The target is a PIN domain-containing protein from the DPANN group.

Target sequence: MTSYYVDTCIYLNLWKKEVDESGNKLWESAKNFFEKAENEEAIIYYSGFLLKELIFLLTTEEYLQKKELFDSSLNFKKTILSKEEYELAKSISKANKQLSFYDVIHILLAKKTNSILVTRDRILIQLSKDYSVEARKPEDL

Starting nanobody, numbered sequentially: QVQLQESGGGLVQAGGSLRLSCAASGNTDRVNILGWYRQAPGKEREFVAAIRKSGDTKYADSVKGRFTISRDNAKNTVYLQMNSLKPEDTAVYYCASPLFDYWGQGTQVTVSS

None of these binders has been made or assayed, so all structures and binding effects are predictions.

The first candidate changes R to W at position 30 and N to D at position 32, in CDR1. R30 forms a salt bridge with target E35, and binder N32 rests against target E38. The predicted outcome is a large loss of binding. W30 touches E35 without a bridge, and D32 sits near target E41, so charge repulsion may contribute. The starting design remains the template, the sequence we mutate next.

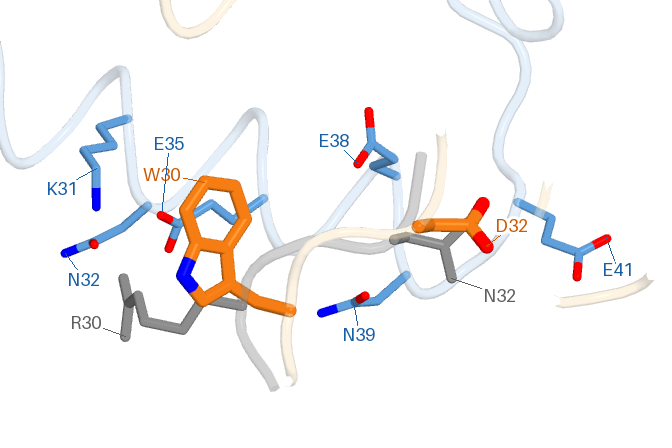
R to W at position 30 and N to D at position 32 near target E35, E38 and E41, with old side chains gray, new ones orange and target residues blue. In every panel, a dashed line is a polar contact in that particular model; the text follows the consensus of the predictions, so the two can differ.

Next come I to Y at position 51 and R to L at position 52, in CDR2. I51 grazes target L74, while R52 lies against target E41 and L74 and hydrogen-bonds to the L74 backbone. The modelled complex binds far less tightly than the template. No reliable pose emerges, so contacts cannot explain why.

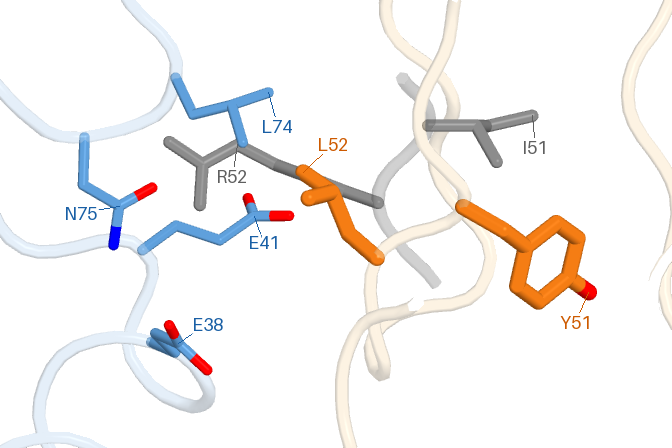
I to Y at position 51 and R to L at position 52, near target E41 and L74.

Now take R to D at position 52 with L to N at position 99. L99, in CDR3, nestles among target L14, F34, L69 and F76. The binder ends up with much worse predicted binding. Its placement is uncertain, but an acid near E41 and an amide in a greasy pocket are both plausible liabilities.

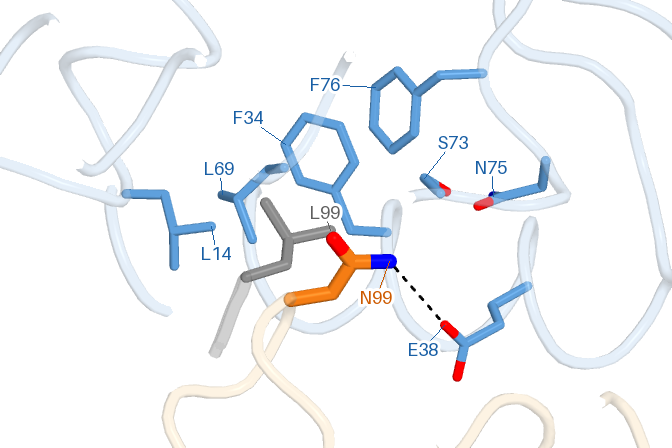
L to N at position 99, among target L14, F34, L69 and F76.

Consider F to Q at position 100, where the CDR3 ring lies across target K31, F34, E35 and E38. This mutation probably leaves the binder holding less tightly. Q100 hydrogen-bonds to E35 but loses F34 and E38, suggesting that one polar bond cannot replace broad ring contact.

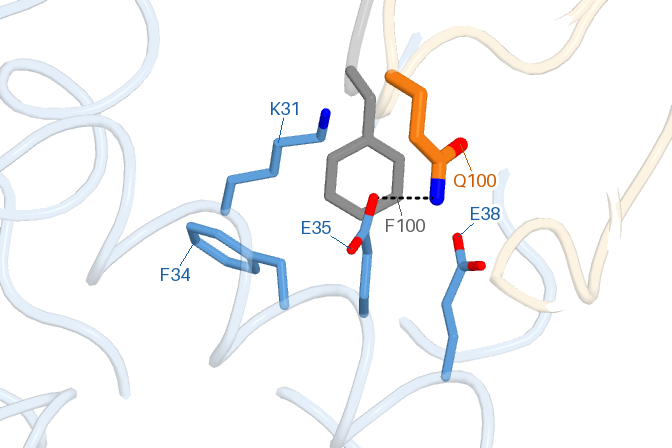
F to Q at position 100, beside target K31, F34, E35 and E38.

Another candidate pairs R to F at position 30 with R to G at position 52, replacing the arginines that meet target E35 and E41. If tested, it should come out far behind the template. F30 touches E35 without a salt bridge, and G52 scarcely reaches target L74. Binder K58 also loses L74, so poorer coverage of that leucine may matter.

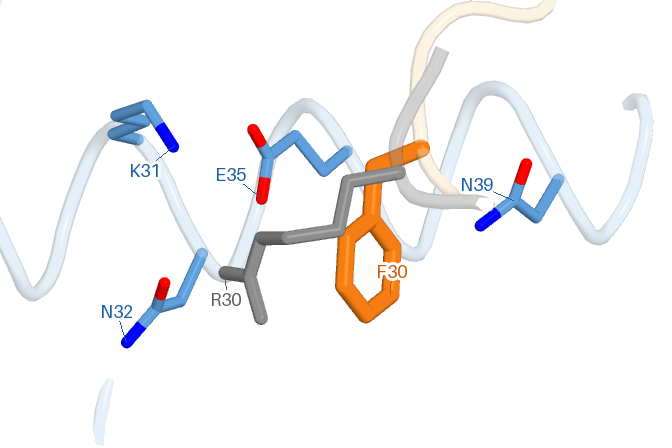
R to F at position 30, near target K31 and E35.

We turn to A to V at position 50 and Y to R at position 102. A50, in CDR2, contacts target L74, and Y102, in CDR3, hydrogen-bonds to target K31. Predicted binding goes up, and this candidate becomes the template. V50 keeps the L74 contact, while R102 forms a salt bridge with target E35 despite lying near the positive K31. Either the added nonpolar bulk or the charge pair could be responsible.

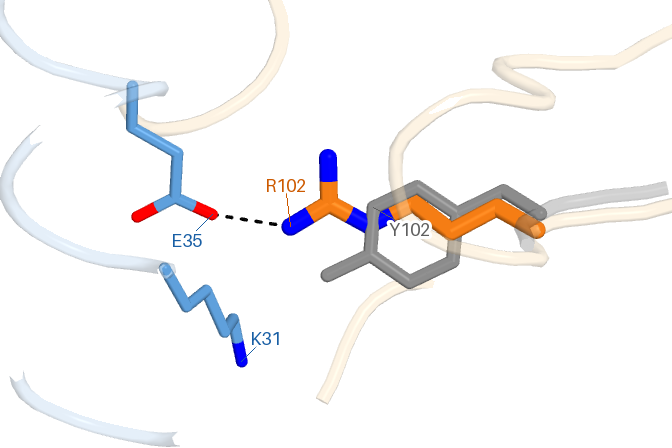
Y to R at position 102, near target K31 and E35.

The next mutation, F to L at position 100, replaces the ring spanning target K31, F34, E35 and E38. The computed outcome is a loss. L100 retains only E35, so hydrophobicity alone seems insufficient without the ring's reach.

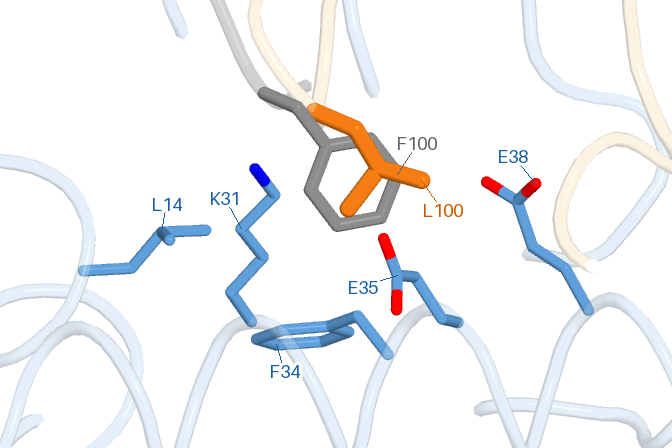
F to L at position 100, beside target K31, F34, E35 and E38.

Here I to Y at position 51 accompanies R to W at position 52. I51 brushes target L74, and in this template R52 also forms a salt bridge with target E41. The complex is predicted to be much weaker. Y51 finds no lasting contact, while W52 touches target E41, L74 and N75 without arginine's polar bonds. Either ring may fit poorly.

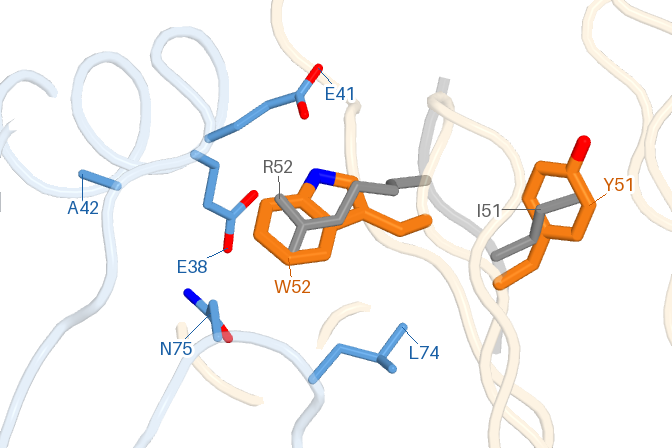
I to Y at position 51 and R to W at position 52, near target E41, L74 and N75.

Now consider V to A at position 50 with R to N at position 52, both of which contact target L74. The binder ends up with about the same predicted binding, and the template stays. Both new residues still touch L74, and binder I33 joins them. R52's bonds thus appear dispensable here, perhaps because binder S54 gains a backbone hydrogen bond with target E41.

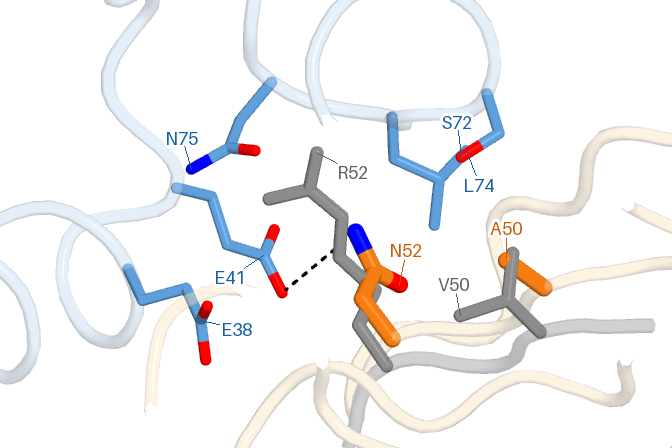
V to A at position 50 and R to N at position 52, near target E41 and L74.

The following candidate combines K to R at position 58 and L to T at position 99. K58, in CDR2, hydrogen-bonds to the backbone of target D71 and S73, and L99 contacts target L14, W15, F34, L69 and F76. The pair probably leaves binding far weaker. R58 preserves the lysine's contacts, but T99 has only F34 and a backbone hydrogen bond with W15. An underfilled pocket is the likelier cause.

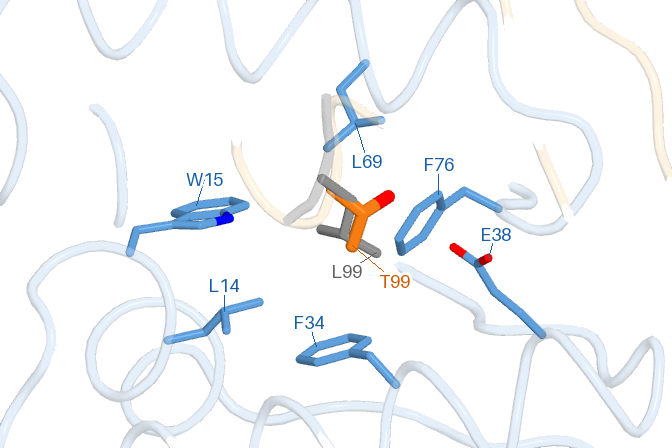
L to T at position 99, among target L14, W15, F34, L69 and F76.

Take D to L at position 29 with R to L at position 52. D29, in CDR1, skims target N39, and R52 bonds to target E41 and L74. In a test, this candidate should fall well behind the template. L29 has no stable partner, L52 keeps only L74, and binder R102 loses its bridge to target E35. Since asparagine also keeps only L74, the contacts at 52 do not explain the drop.

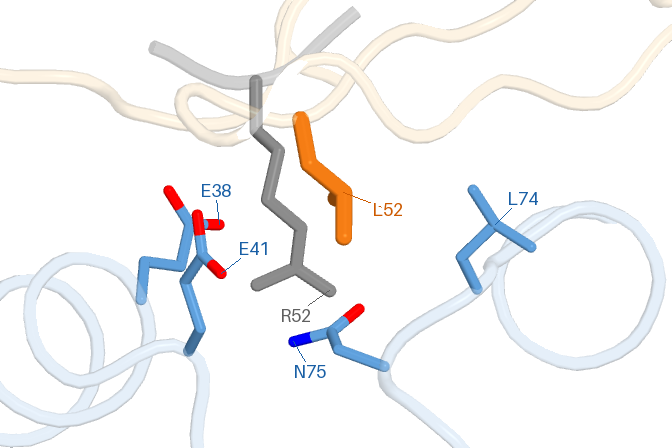
R to L at position 52, near target E41 and L74.

Next are I to L at position 33 and R to Y at position 102. I33, in CDR1, touches target E38, and R102 pairs with target E35. Predicted binding goes down. L33 adds contact with target L74, but Y102 only grazes target K31 and E35. The missing salt bridge is a plausible cause, though the mutations are not separated.

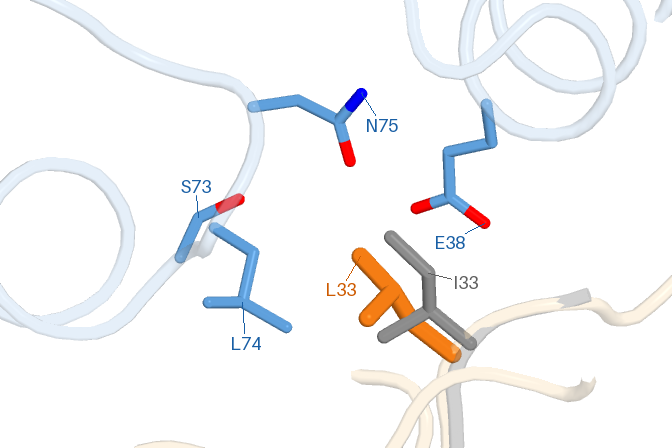
I to L at position 33, near target E38 and L74.

With P replacing F at position 100, we again alter the residue covering target K31, F34, E35 and E38. The predicted outcome is a large loss. The model cannot place this binder reliably, but proline removes the aromatic surface and may distort CDR3.

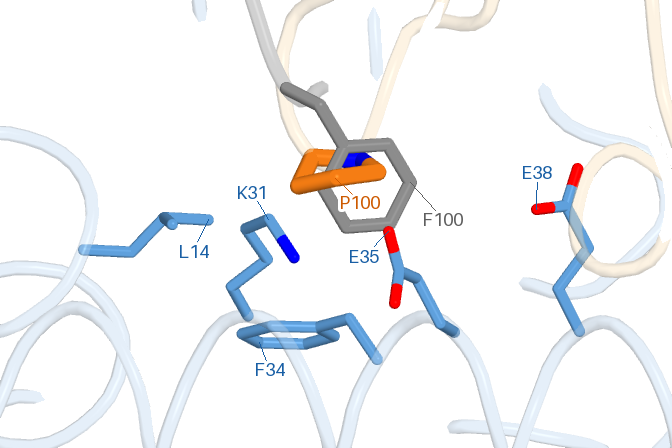
F to P at position 100, beside target K31, F34, E35 and E38.

Now R to N at position 52 joins D to S at position 56, in CDR2. R52 pairs with target E41, whereas D56 puts a like charge near it. The modelled complex binds about as tightly as the template, which we keep. N52 touches target L74, and S56 just reaches it. Losing an attraction and a repulsion together may balance out, although asparagine was also tolerated with D56 present.

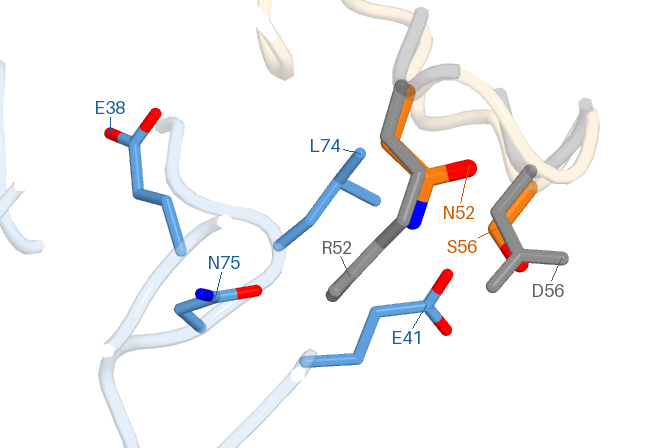
R to N at position 52 and D to S at position 56, near target E41 and L74.

Consider R to A at position 30. R30 forms a salt bridge with target E35 and a hydrogen bond with target N32, but lies close to target K31. The binder ends up with better predicted binding, and this becomes the template. A30 still touches E35, and binder R102 keeps its bridge while no longer crowding K31. Relief of positive-charge crowding may explain the gain. Tryptophan and phenylalanine also removed the charge, but they are bulky and came with other mutations.

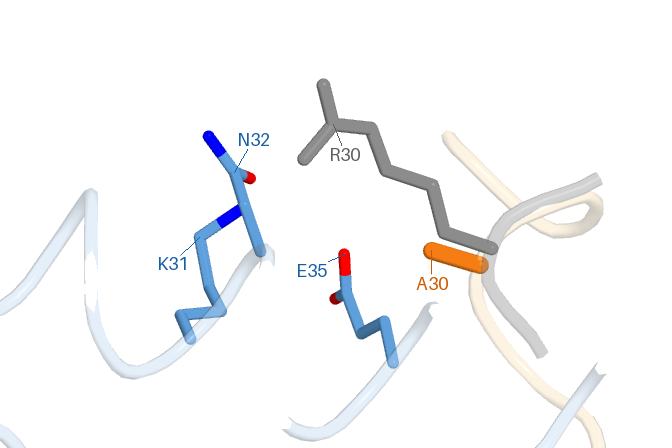
R to A at position 30, near target K31, N32 and E35.

We next change S to L at position 54, where the CDR2 serine hydrogen-bonds to target E41. This probably loosens binding. L54 touches E41 but cannot donate a side-chain hydrogen bond, which likely makes it a poorer partner for a carboxylate.

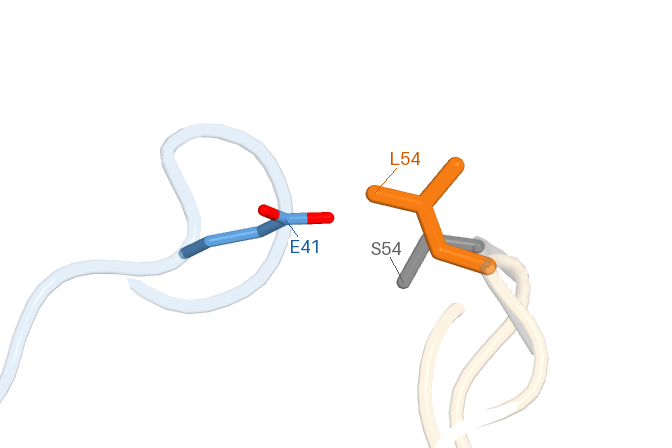
S to L at position 54, beside target E41.

Take S to F at position 54 with R to L at position 102, replacing the polar partners of target E41 and E35. If tested, this candidate should land far behind the template. Neither new residue holds a consistent contact, and binder R52 loses its bond to the target L74 backbone. Leaving both glutamates without these partners is the likely cost.

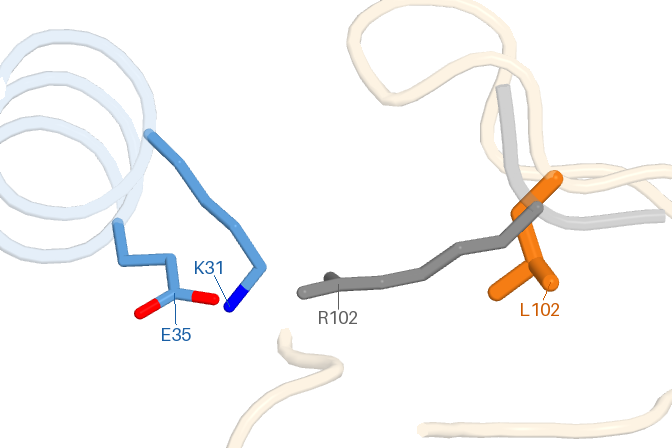
R to L at position 102, near target K31 and E35.

The best design overall carries R to A at position 30, A to V at position 50 and Y to R at position 102. It has a confidently modelled interface and is predicted to bind better than the starting nanobody.

Final sequence: QVQLQESGGGLVQAGGSLRLSCAASGNTDAVNILGWYRQAPGKEREFVAVIRKSGDTKYADSVKGRFTISRDNAKNTVYLQMNSLKPEDTAVYYCASPLFDRWGQGTQVTVSS

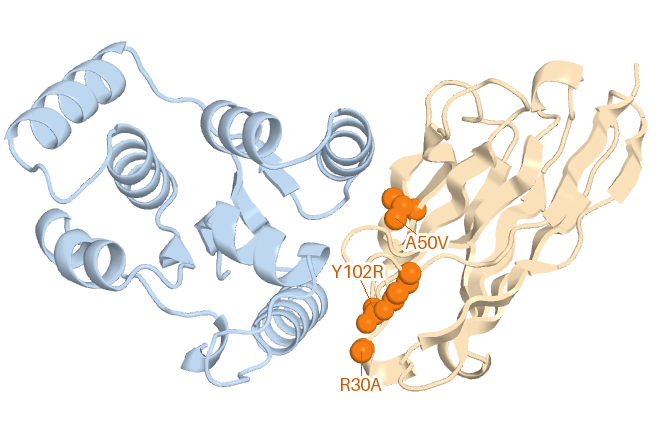
The final complex, with the target pale blue, the binder pale orange and side chains differing from the start as orange spheres.

Against this target, the predictions favor a nonpolar CDR3 core: leucine at binder position 99 for the pocket of target L14, W15, F34, L69 and F76, and phenylalanine at 100 across target K31, F34, E35 and E38. Around it, they favor arginine at 102 to pair with target E35, a small neutral residue at 30, and serine at 54 to hydrogen-bond with target E41. Target L74 is covered by alanine or valine at 50 and arginine or asparagine at 52. Binder F47 and K58 hold the neighboring stretch around target S72, though neither is varied alone.

The predictions argue against polar residues at 99, losing the ring at 100, and greasy replacements at 54. With less certainty, because the mutations come in pairs, they also disfavor rings at 30 or 51, an acid at 32, and leucine, tryptophan, glycine or aspartate at 52.